# Mutating a nanobody against pyruvate ferredoxin oxidoreductase

The target is pyruvate ferredoxin oxidoreductase from a Rhodospirillaceae bacterium.

Target sequence, possibly a single domain: MELTEVRFAGSGGQGLILSARMLFRALSIEGKTAARSQGYEPTSRGGFCFSDVVAGQGDLDYPLSTSLDYLLALDQVGVAPSQHLLKKGALVIADGRLTPEPPTKNVDLYRAPLTDQAIAIGSIRVANIIGLGLMCGLGGICAKEALAKAIASETPKNFLELNLEALDVGFATVDELKAA

Starting nanobody, numbered sequentially along the chain: QVQLVESGGGSVQAGGSLRLSCAASGQTLSLKIMGWFRQAPGKEREGVAALKILPRRTYYADSVKGRFTVSLDNAKNTVYLQMNSLKPEDTALYYCAAADPGFGDFLSPSSYSYWGQGTQVTVSA

A model of the two together, with the target as the first chain:
Amino acid sequence: MELTEVRFAGSGGQGLILSARMLFRALSIEGKTAARSQGYEPTSRGGFCFSDVVAGQGDLDYPLSTSLDYLLALDQVGVAPSQHLLKKGALVIADGRLTPEPPTKNVDLYRAPLTDQAIAIGSIRVANIIGLGLMCGLGGICAKEALAKAIASETPKNFLELNLEALDVGFATVDELKAA
Amino acid sequence: QVQLVESGGGSVQAGGSLRLSCAASGQTLSLKIMGWFRQAPGKEREGVAALKILPRRTYYADSVKGRFTVSLDNAKNTVYLQMNSLKPEDTALYYCAAADPGFGDFLSPSSYSYWGQGTQVTVSA
Repeated sequence: MELTEVRFAGSGGQGLILSARMLFRALSIEGKTAARSQGYEPTSRGGFCFSDVVAGQGDLDYPLSTSLDYLLALDQVGVAPSQHLLKKGALVIADGRLTPEPPTKNVDLYRAPLTDQAIAIGSIRVANIIGLGLMCGLGGICAKEALAKAIASETPKNFLELNLEALDVGFATVDELKAA
Repeated sequence: QVQLVESGGGSVQAGGSLRLSCAASGQTLSLKIMGWFRQAPGKEREGVAALKILPRRTYYADSVKGRFTVSLDNAKNTVYLQMNSLKPEDTALYYCAAADPGFGDFLSPSSYSYWGQGTQVTVSA
């Protein structure tokens, strides 16, 4: 059975667990089998935090990520702990502001201004959703429509419009990065 | 919408080689996977080889591993199937396929949204 392994990595408070839950639900809406795991450094609130989604066809045990196909790095603290797990040719998306030194060796790296884009549309807190949209738009993990439904199910009503705008920004960034 | 045009089919003796090409046009920036399928008379269409574009990965049916190689020229939006050590059992109509979603069983026809018209490969004993 072939697995697709996705990591959302950064610091606490960046919505890494929420983004992974949104992806997990989108995959479920599409009838895919997936599992989630997460962790953090216990020594500080601002330390390394991650959330992983492992997806495949058929039955899954609850595997820990052992070889990543996708990494969303929202903060530099997420790079070093994740770097040794990256497959050759993995898709890496790194925030231009908060992840200044992303992995570069044997990966397909996309630097994007996720934090700046999130601020521009109204809240730094949606950089994770912009990143989720960009990652899925580049790699085709799941459809935008399934992500929108997952966001709606995971988001209080008063934040839904902003979260959906963030998803749109992420998908729109695909064309900009591929054209450059 | 995406259009796919195969070329490179023909007749060859067993042990020979052929290279198929599939040129993609239209909204190709949205594509995430491209694959090769084949259908012999009276049989179901089966997956031969596939390429996920990002992250880059290749997939092969067991019957062709070590003999066939799939590759992509991004600049030309063209996927290739290099077929070496051909056998009479490889005789079939070969189809190029592509899809926007980049997840699933890439050797299954159900994972693909766009299809070419096919190019005939005939391998004589």

All structures and binding outcomes here come from computation, and none has been measured.

## K32S

What happens when the nanobody's K32, in CDR1, becomes serine?

Predicted binding is greatly improved, and this mutant becomes the baseline. The starting nanobody has no reliable placement on the target, whereas the mutant docks with S32 just grazing target G140. Since serine contributes so little contact, the gain probably comes from removing a long, positively charged side chain.

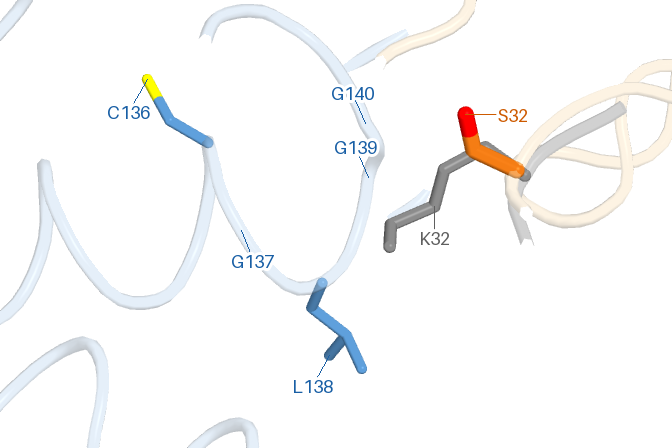
K32S is shown with the old side chain in gray, the new one in orange and target residues C136 to G140 in blue. Throughout, dashed lines are the polar contacts of just the one model drawn; the discussion ignores those that don't recur across predictions.

## G104Y

How does the baseline respond to G104Y in CDR3?

The calculation strongly disfavors it. Binder G104 has no consistent contact with the target, and with tyrosine there the complex cannot be modelled reliably. This version of the loop may need glycine's flexibility or small size, so G104 stays.

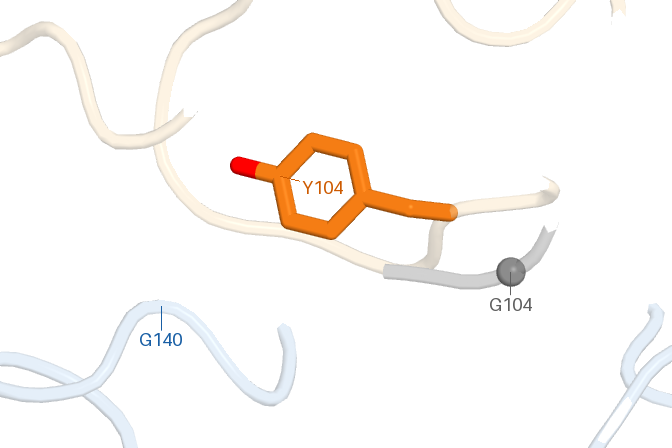
G104Y is shown with target G140.

## K52V

What does valine do in place of the binder's K52 in CDR2?

The modelled interaction gets much weaker, and K52 is kept. Lysine donates hydrogen bonds to the backbone of target G139 and G140, which a valine side chain cannot do. The mutant sits differently, with V52 brushing target A120, suggesting that those bonds help position the nanobody.

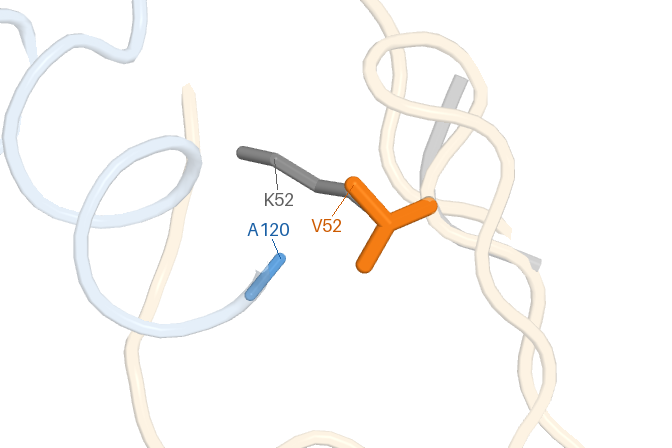
K52V is shown with target A120, with the old binder laid onto the new pose.

## L54F and P55D

How do L54F and P55D fare together in CDR2?

Predicted binding is sharply reduced, and neither is kept. In the baseline, L54 nestles against target L91, D108, Y110 and L138, while P55 rests on target Y70 and A90. The mutant has no dependable docking. The larger ring might crowd the patch, or aspartate might be repelled by nearby acidic residues, but their effects cannot be separated.

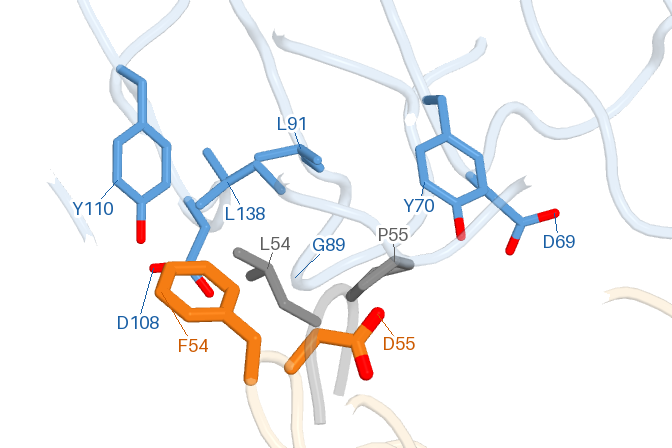
L54F and P55D are laid onto the earlier pose, near target residues including D69, Y70, L91 and Y110.

## L54I and R56V

What about pairing L54I with R56V?

This pair is heavily disfavored by the calculation, so the baseline stands. Binder L54 fills the patch around target L91 and Y110, whereas binder R56 only skims target G89. With both replaced, no convincing complex emerges, and either mutation could be responsible.

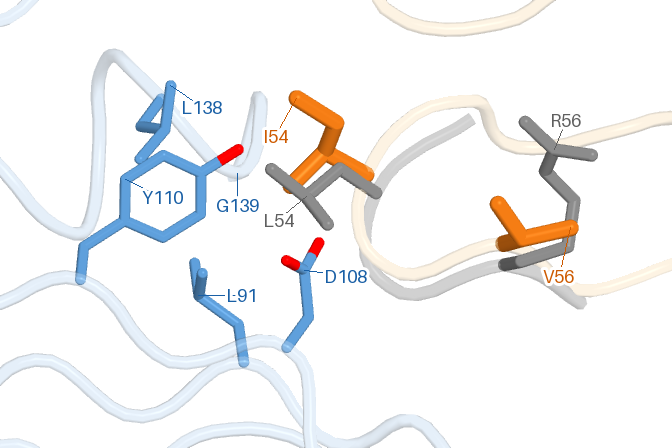
L54I and R56V are shown with target L91, D108, Y110, L138 and G139.

## L54I

What does L54I do alone?

Predicted binding is reduced, though less than with the pair, and leucine stays. I54 still meets target L91 and L138 but loses D108 and Y110. Isoleucine is the same size as leucine but branches closer to the backbone, so this patch appears sensitive to shape. The larger drop in the double mutant suggests that R56V adds its own cost, which arginine's faint contact does not explain.

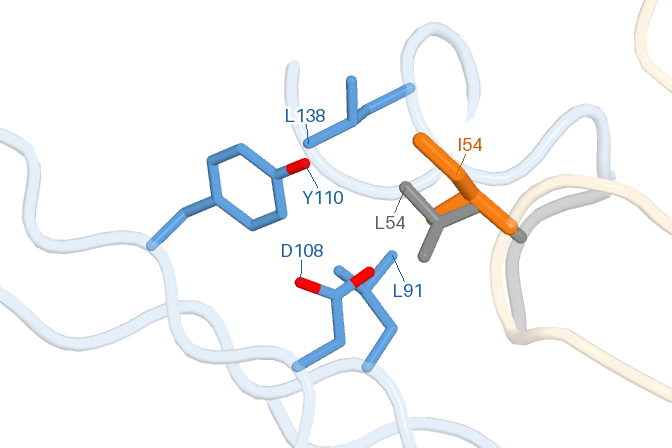
L54I is shown against target L91, D108, Y110 and L138.

## P55T

Can threonine stand in for the binder's P55?

The modelled interaction becomes far weaker, and proline is retained. P55 lies against target Y70 and A90, while the threonine mutant finds no settled position. Proline offers a nonpolar ring and restrains the backbone, and either property may matter in CDR2.

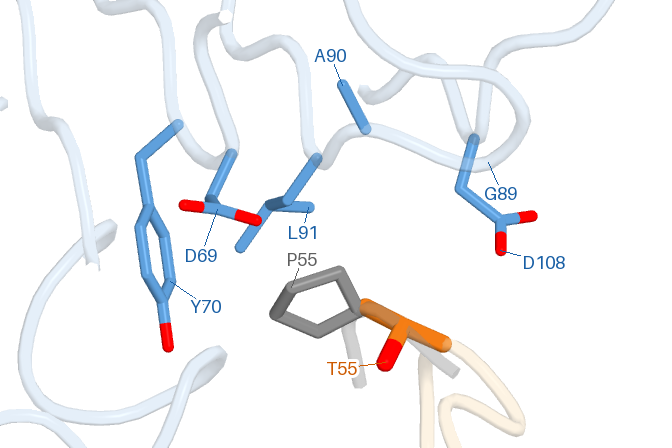
P55T is laid onto the earlier pose, beside target residues including Y70 and A90.

## F103Y

What follows from adding a hydroxyl in CDR3 through F103Y?

Predicted binding falls steeply, leaving the baseline as it is. Binder F103 sits among target T4, L27, A55 and I141, a largely nonpolar group, and the mutant cannot be placed with confidence. A plausible reason is the cost of burying a hydroxyl without a suitable hydrogen-bond partner.

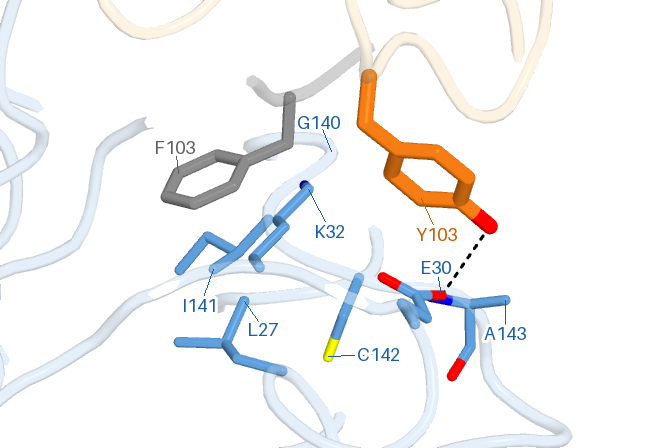
F103Y is shown among target residues including L27, E30, K32 and I141.

## S32P

How does proline compare with serine at binder position 32?

S32P is strongly disfavored by the calculation, and serine stays. S32 makes only glancing contact with target G140, so lost contact hardly explains why the mutant lacks a reliable docking. Proline may force an unsuitable backbone shape on CDR1.

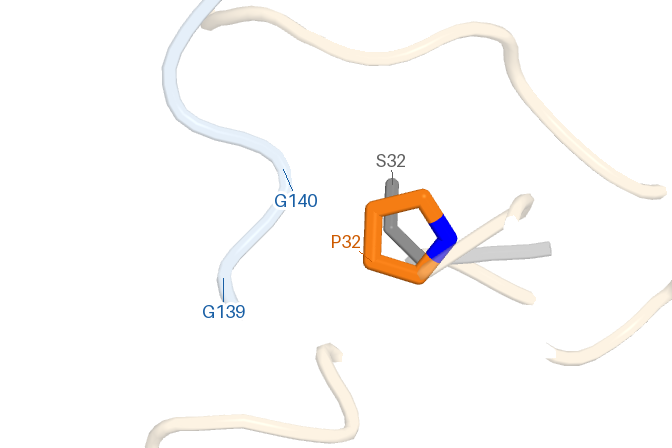
S32P is shown next to target G139 and G140.

## P101R and F103I

What happens when CDR3 takes both P101R and F103I?

The modelled interaction gets stronger, and both mutations enter the baseline. Binder P101 lies against target G140, I141, C142 and A143. Arginine keeps these contacts except I141 and adds a salt bridge to target E30. At binder position 103, isoleucine retains target T4, L27 and I141 while trading A55 for target K32. The charge pairing and the reshaped nonpolar contact could each help, but neither is tested alone.

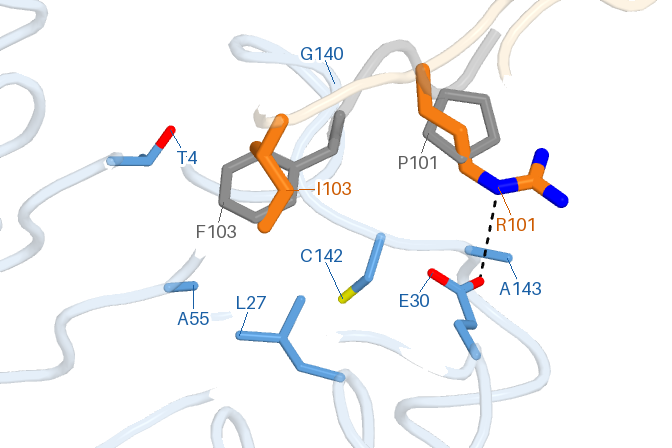
P101R and F103I are shown with target residues including T4, L27, E30 and G140.

## S32K

What if lysine returns to binder position 32 in this baseline?

S32K reduces predicted binding and is dropped. Where serine only brushes target G139 and G140, lysine presses against L138, G139 and G140 and hydrogen-bonds to the backbone of G137. It also brings its positive charge close to target K178.

Elsewhere, binder K52 gains a hydrogen bond to target Y70, binder P55 reaches target D69, and binder R101 bonds to the backbone of target G140. However, R101 loses its packing against target G140 and A143, and binder L54 loses target L91. Repulsion and lost packing seem to outweigh the added contacts.

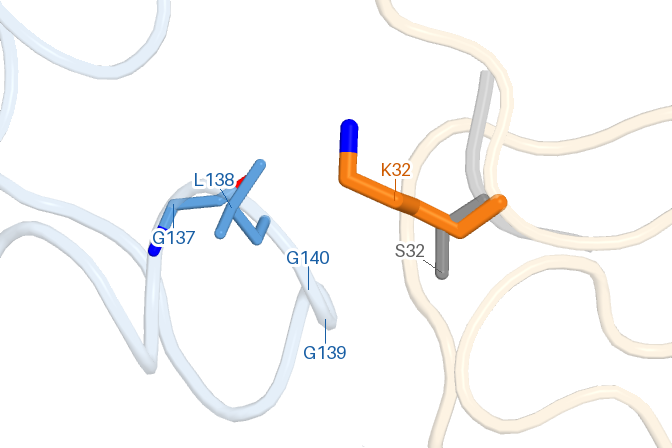
S32K is shown alongside target G137, L138, G139 and G140.

## L29I and P55F

How does L29I in CDR1 combine with P55F in CDR2?

The calculation disfavors the pair by a wide margin, and neither is carried forward. In the baseline, the backbone of L29 hydrogen-bonds to target K178, and P55 sits against target Y70 and A90. The mutant yields no trustworthy complex. The P55T result makes the loss of proline a reasonable suspect, although L29I may contribute.

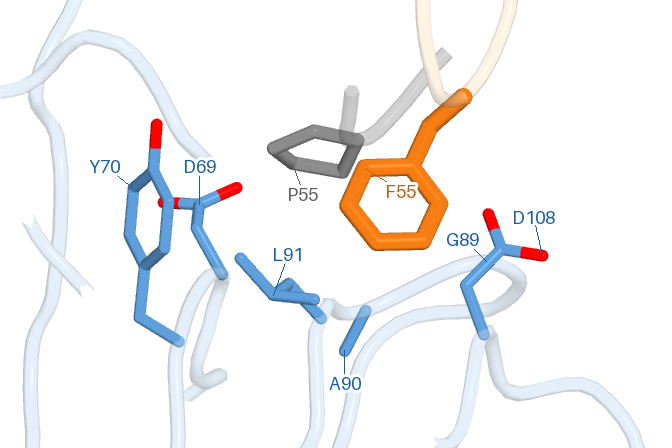
P55F is laid onto the earlier pose, near target residues including D69, Y70 and A90.

## G104Y alongside R101 and I103

What does G104Y do now that CDR3 carries R101 and I103?

Predicted binding is improved, and Y104 joins the baseline. Glycine only grazes target E2, whereas tyrosine lies against target K32, A55, G56 and Q57 and hydrogen-bonds to both the backbone and side chain of T33. Binder I103 also gains contact with target A55.

Tyrosine suits a surface offering both packing and polar partners. Yet the same mutation is strongly disfavored alongside P101 and F103, so the changes at one or both of those positions probably let the loop accommodate the ring.

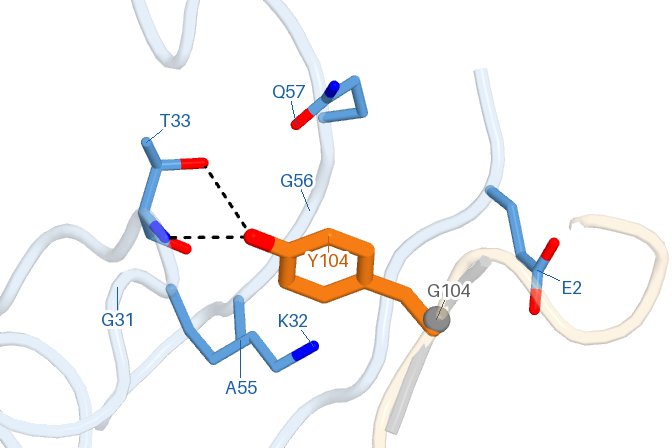
G104Y is shown with target residues including K32, T33, A55, G56 and Q57.

## L54Y and G102S

What comes of making L54Y and G102S together?

The modelled interaction gets weaker, and the baseline is unchanged. Binder Y54 keeps leucine's packing partners, hydrogen-bonds to target Y110 and uses its backbone to bond to target Y70. Binder S102 preserves glycine's backbone bond with target G140. Meanwhile, binder K52 loses its bond to that same G140, and binder I103 exchanges target A55 for I141. These shifts may cost more than the new bonds provide, though neither mutation can be singled out.

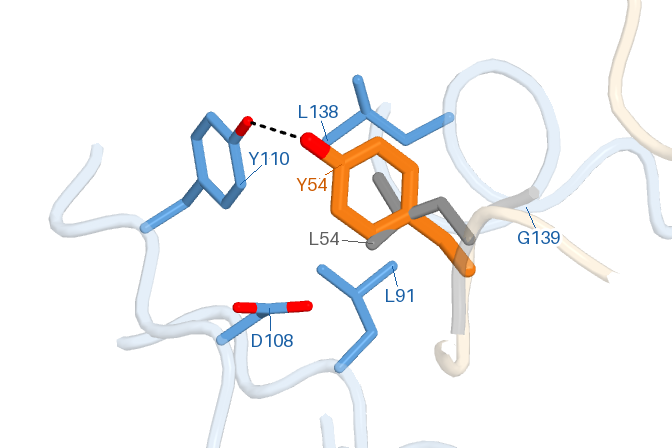
L54Y is shown with target L91, D108, Y110, L138 and G139.

## G102V

How does valine fare in place of the binder's G102?

Predicted binding is greatly reduced, and glycine stays. G102 forms a backbone-to-backbone hydrogen bond with target G140, and the valine mutant has no well-defined placement. Such a close approach may leave room for serine, which keeps the bond in the previous mutant, but not for a branched side chain.

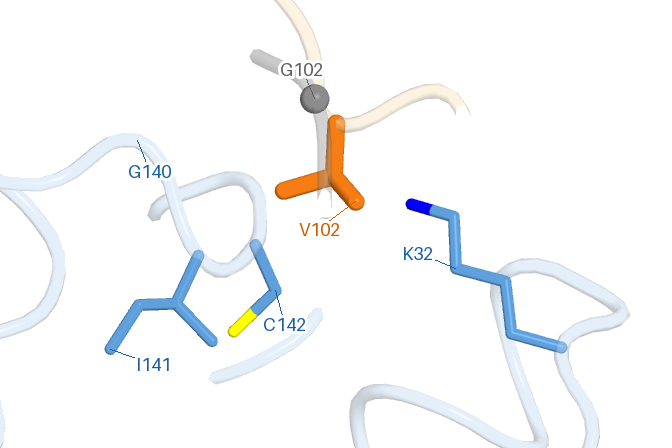
G102V is shown near target K32, G140, I141 and C142.

## K32S, P101R, F103I and G104Y together

The best design overall carries these four mutations, and its predicted binding is greatly improved over the start, with a confidently modelled interface.

Final sequence: QVQLVESGGGSVQAGGSLRLSCAASGQTLSLSIMGWFRQAPGKEREGVAALKILPRRTYYADSVKGRFTVSLDNAKNTVYLQMNSLKPEDTALYYCAAADRGIYDFLSPSSYSYWGQGTQVTVSA

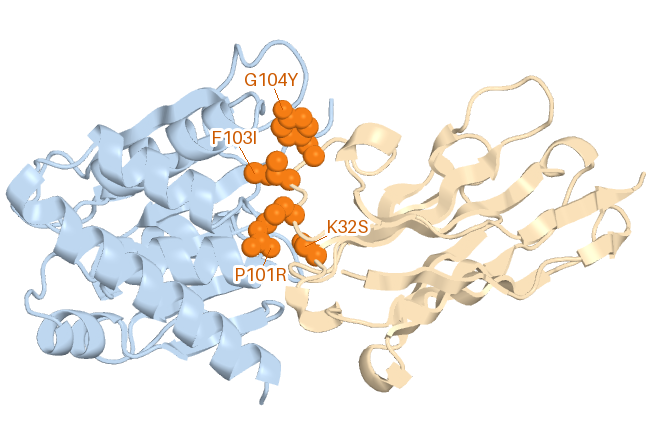
The final complex is shown with the target in pale blue, the binder in pale orange and the mutated side chains as orange spheres.

What does this target want from a binder?

The predictions favor hydrogen bonds to the target backbone at G139 and G140, supplied by the binder's lysine at 52 and glycine at 102. In CDR2, they favor leucine at 54 for the patch around target L91 and Y110, and proline at 55 against target Y70 and A90. Binder R57 adds a salt bridge to target D69, although no mutant tests it.

In CDR3, they favor arginine at 101 together with nonpolar isoleucine at 103, and in that setting tyrosine at 104, which reaches target T33. In the final model, R101 lies against target G140, C142 and A143 without its earlier salt bridge to E30, so that bridge may not be essential.

At binder position 32, the calculation prefers serine to proline or to lysine, whose charge approaches target K178. It also argues against valine at binder positions 52 or 102, isoleucine at 54, threonine at 55 and tyrosine at 103, and against adding hydrogen bonds at the expense of existing contacts.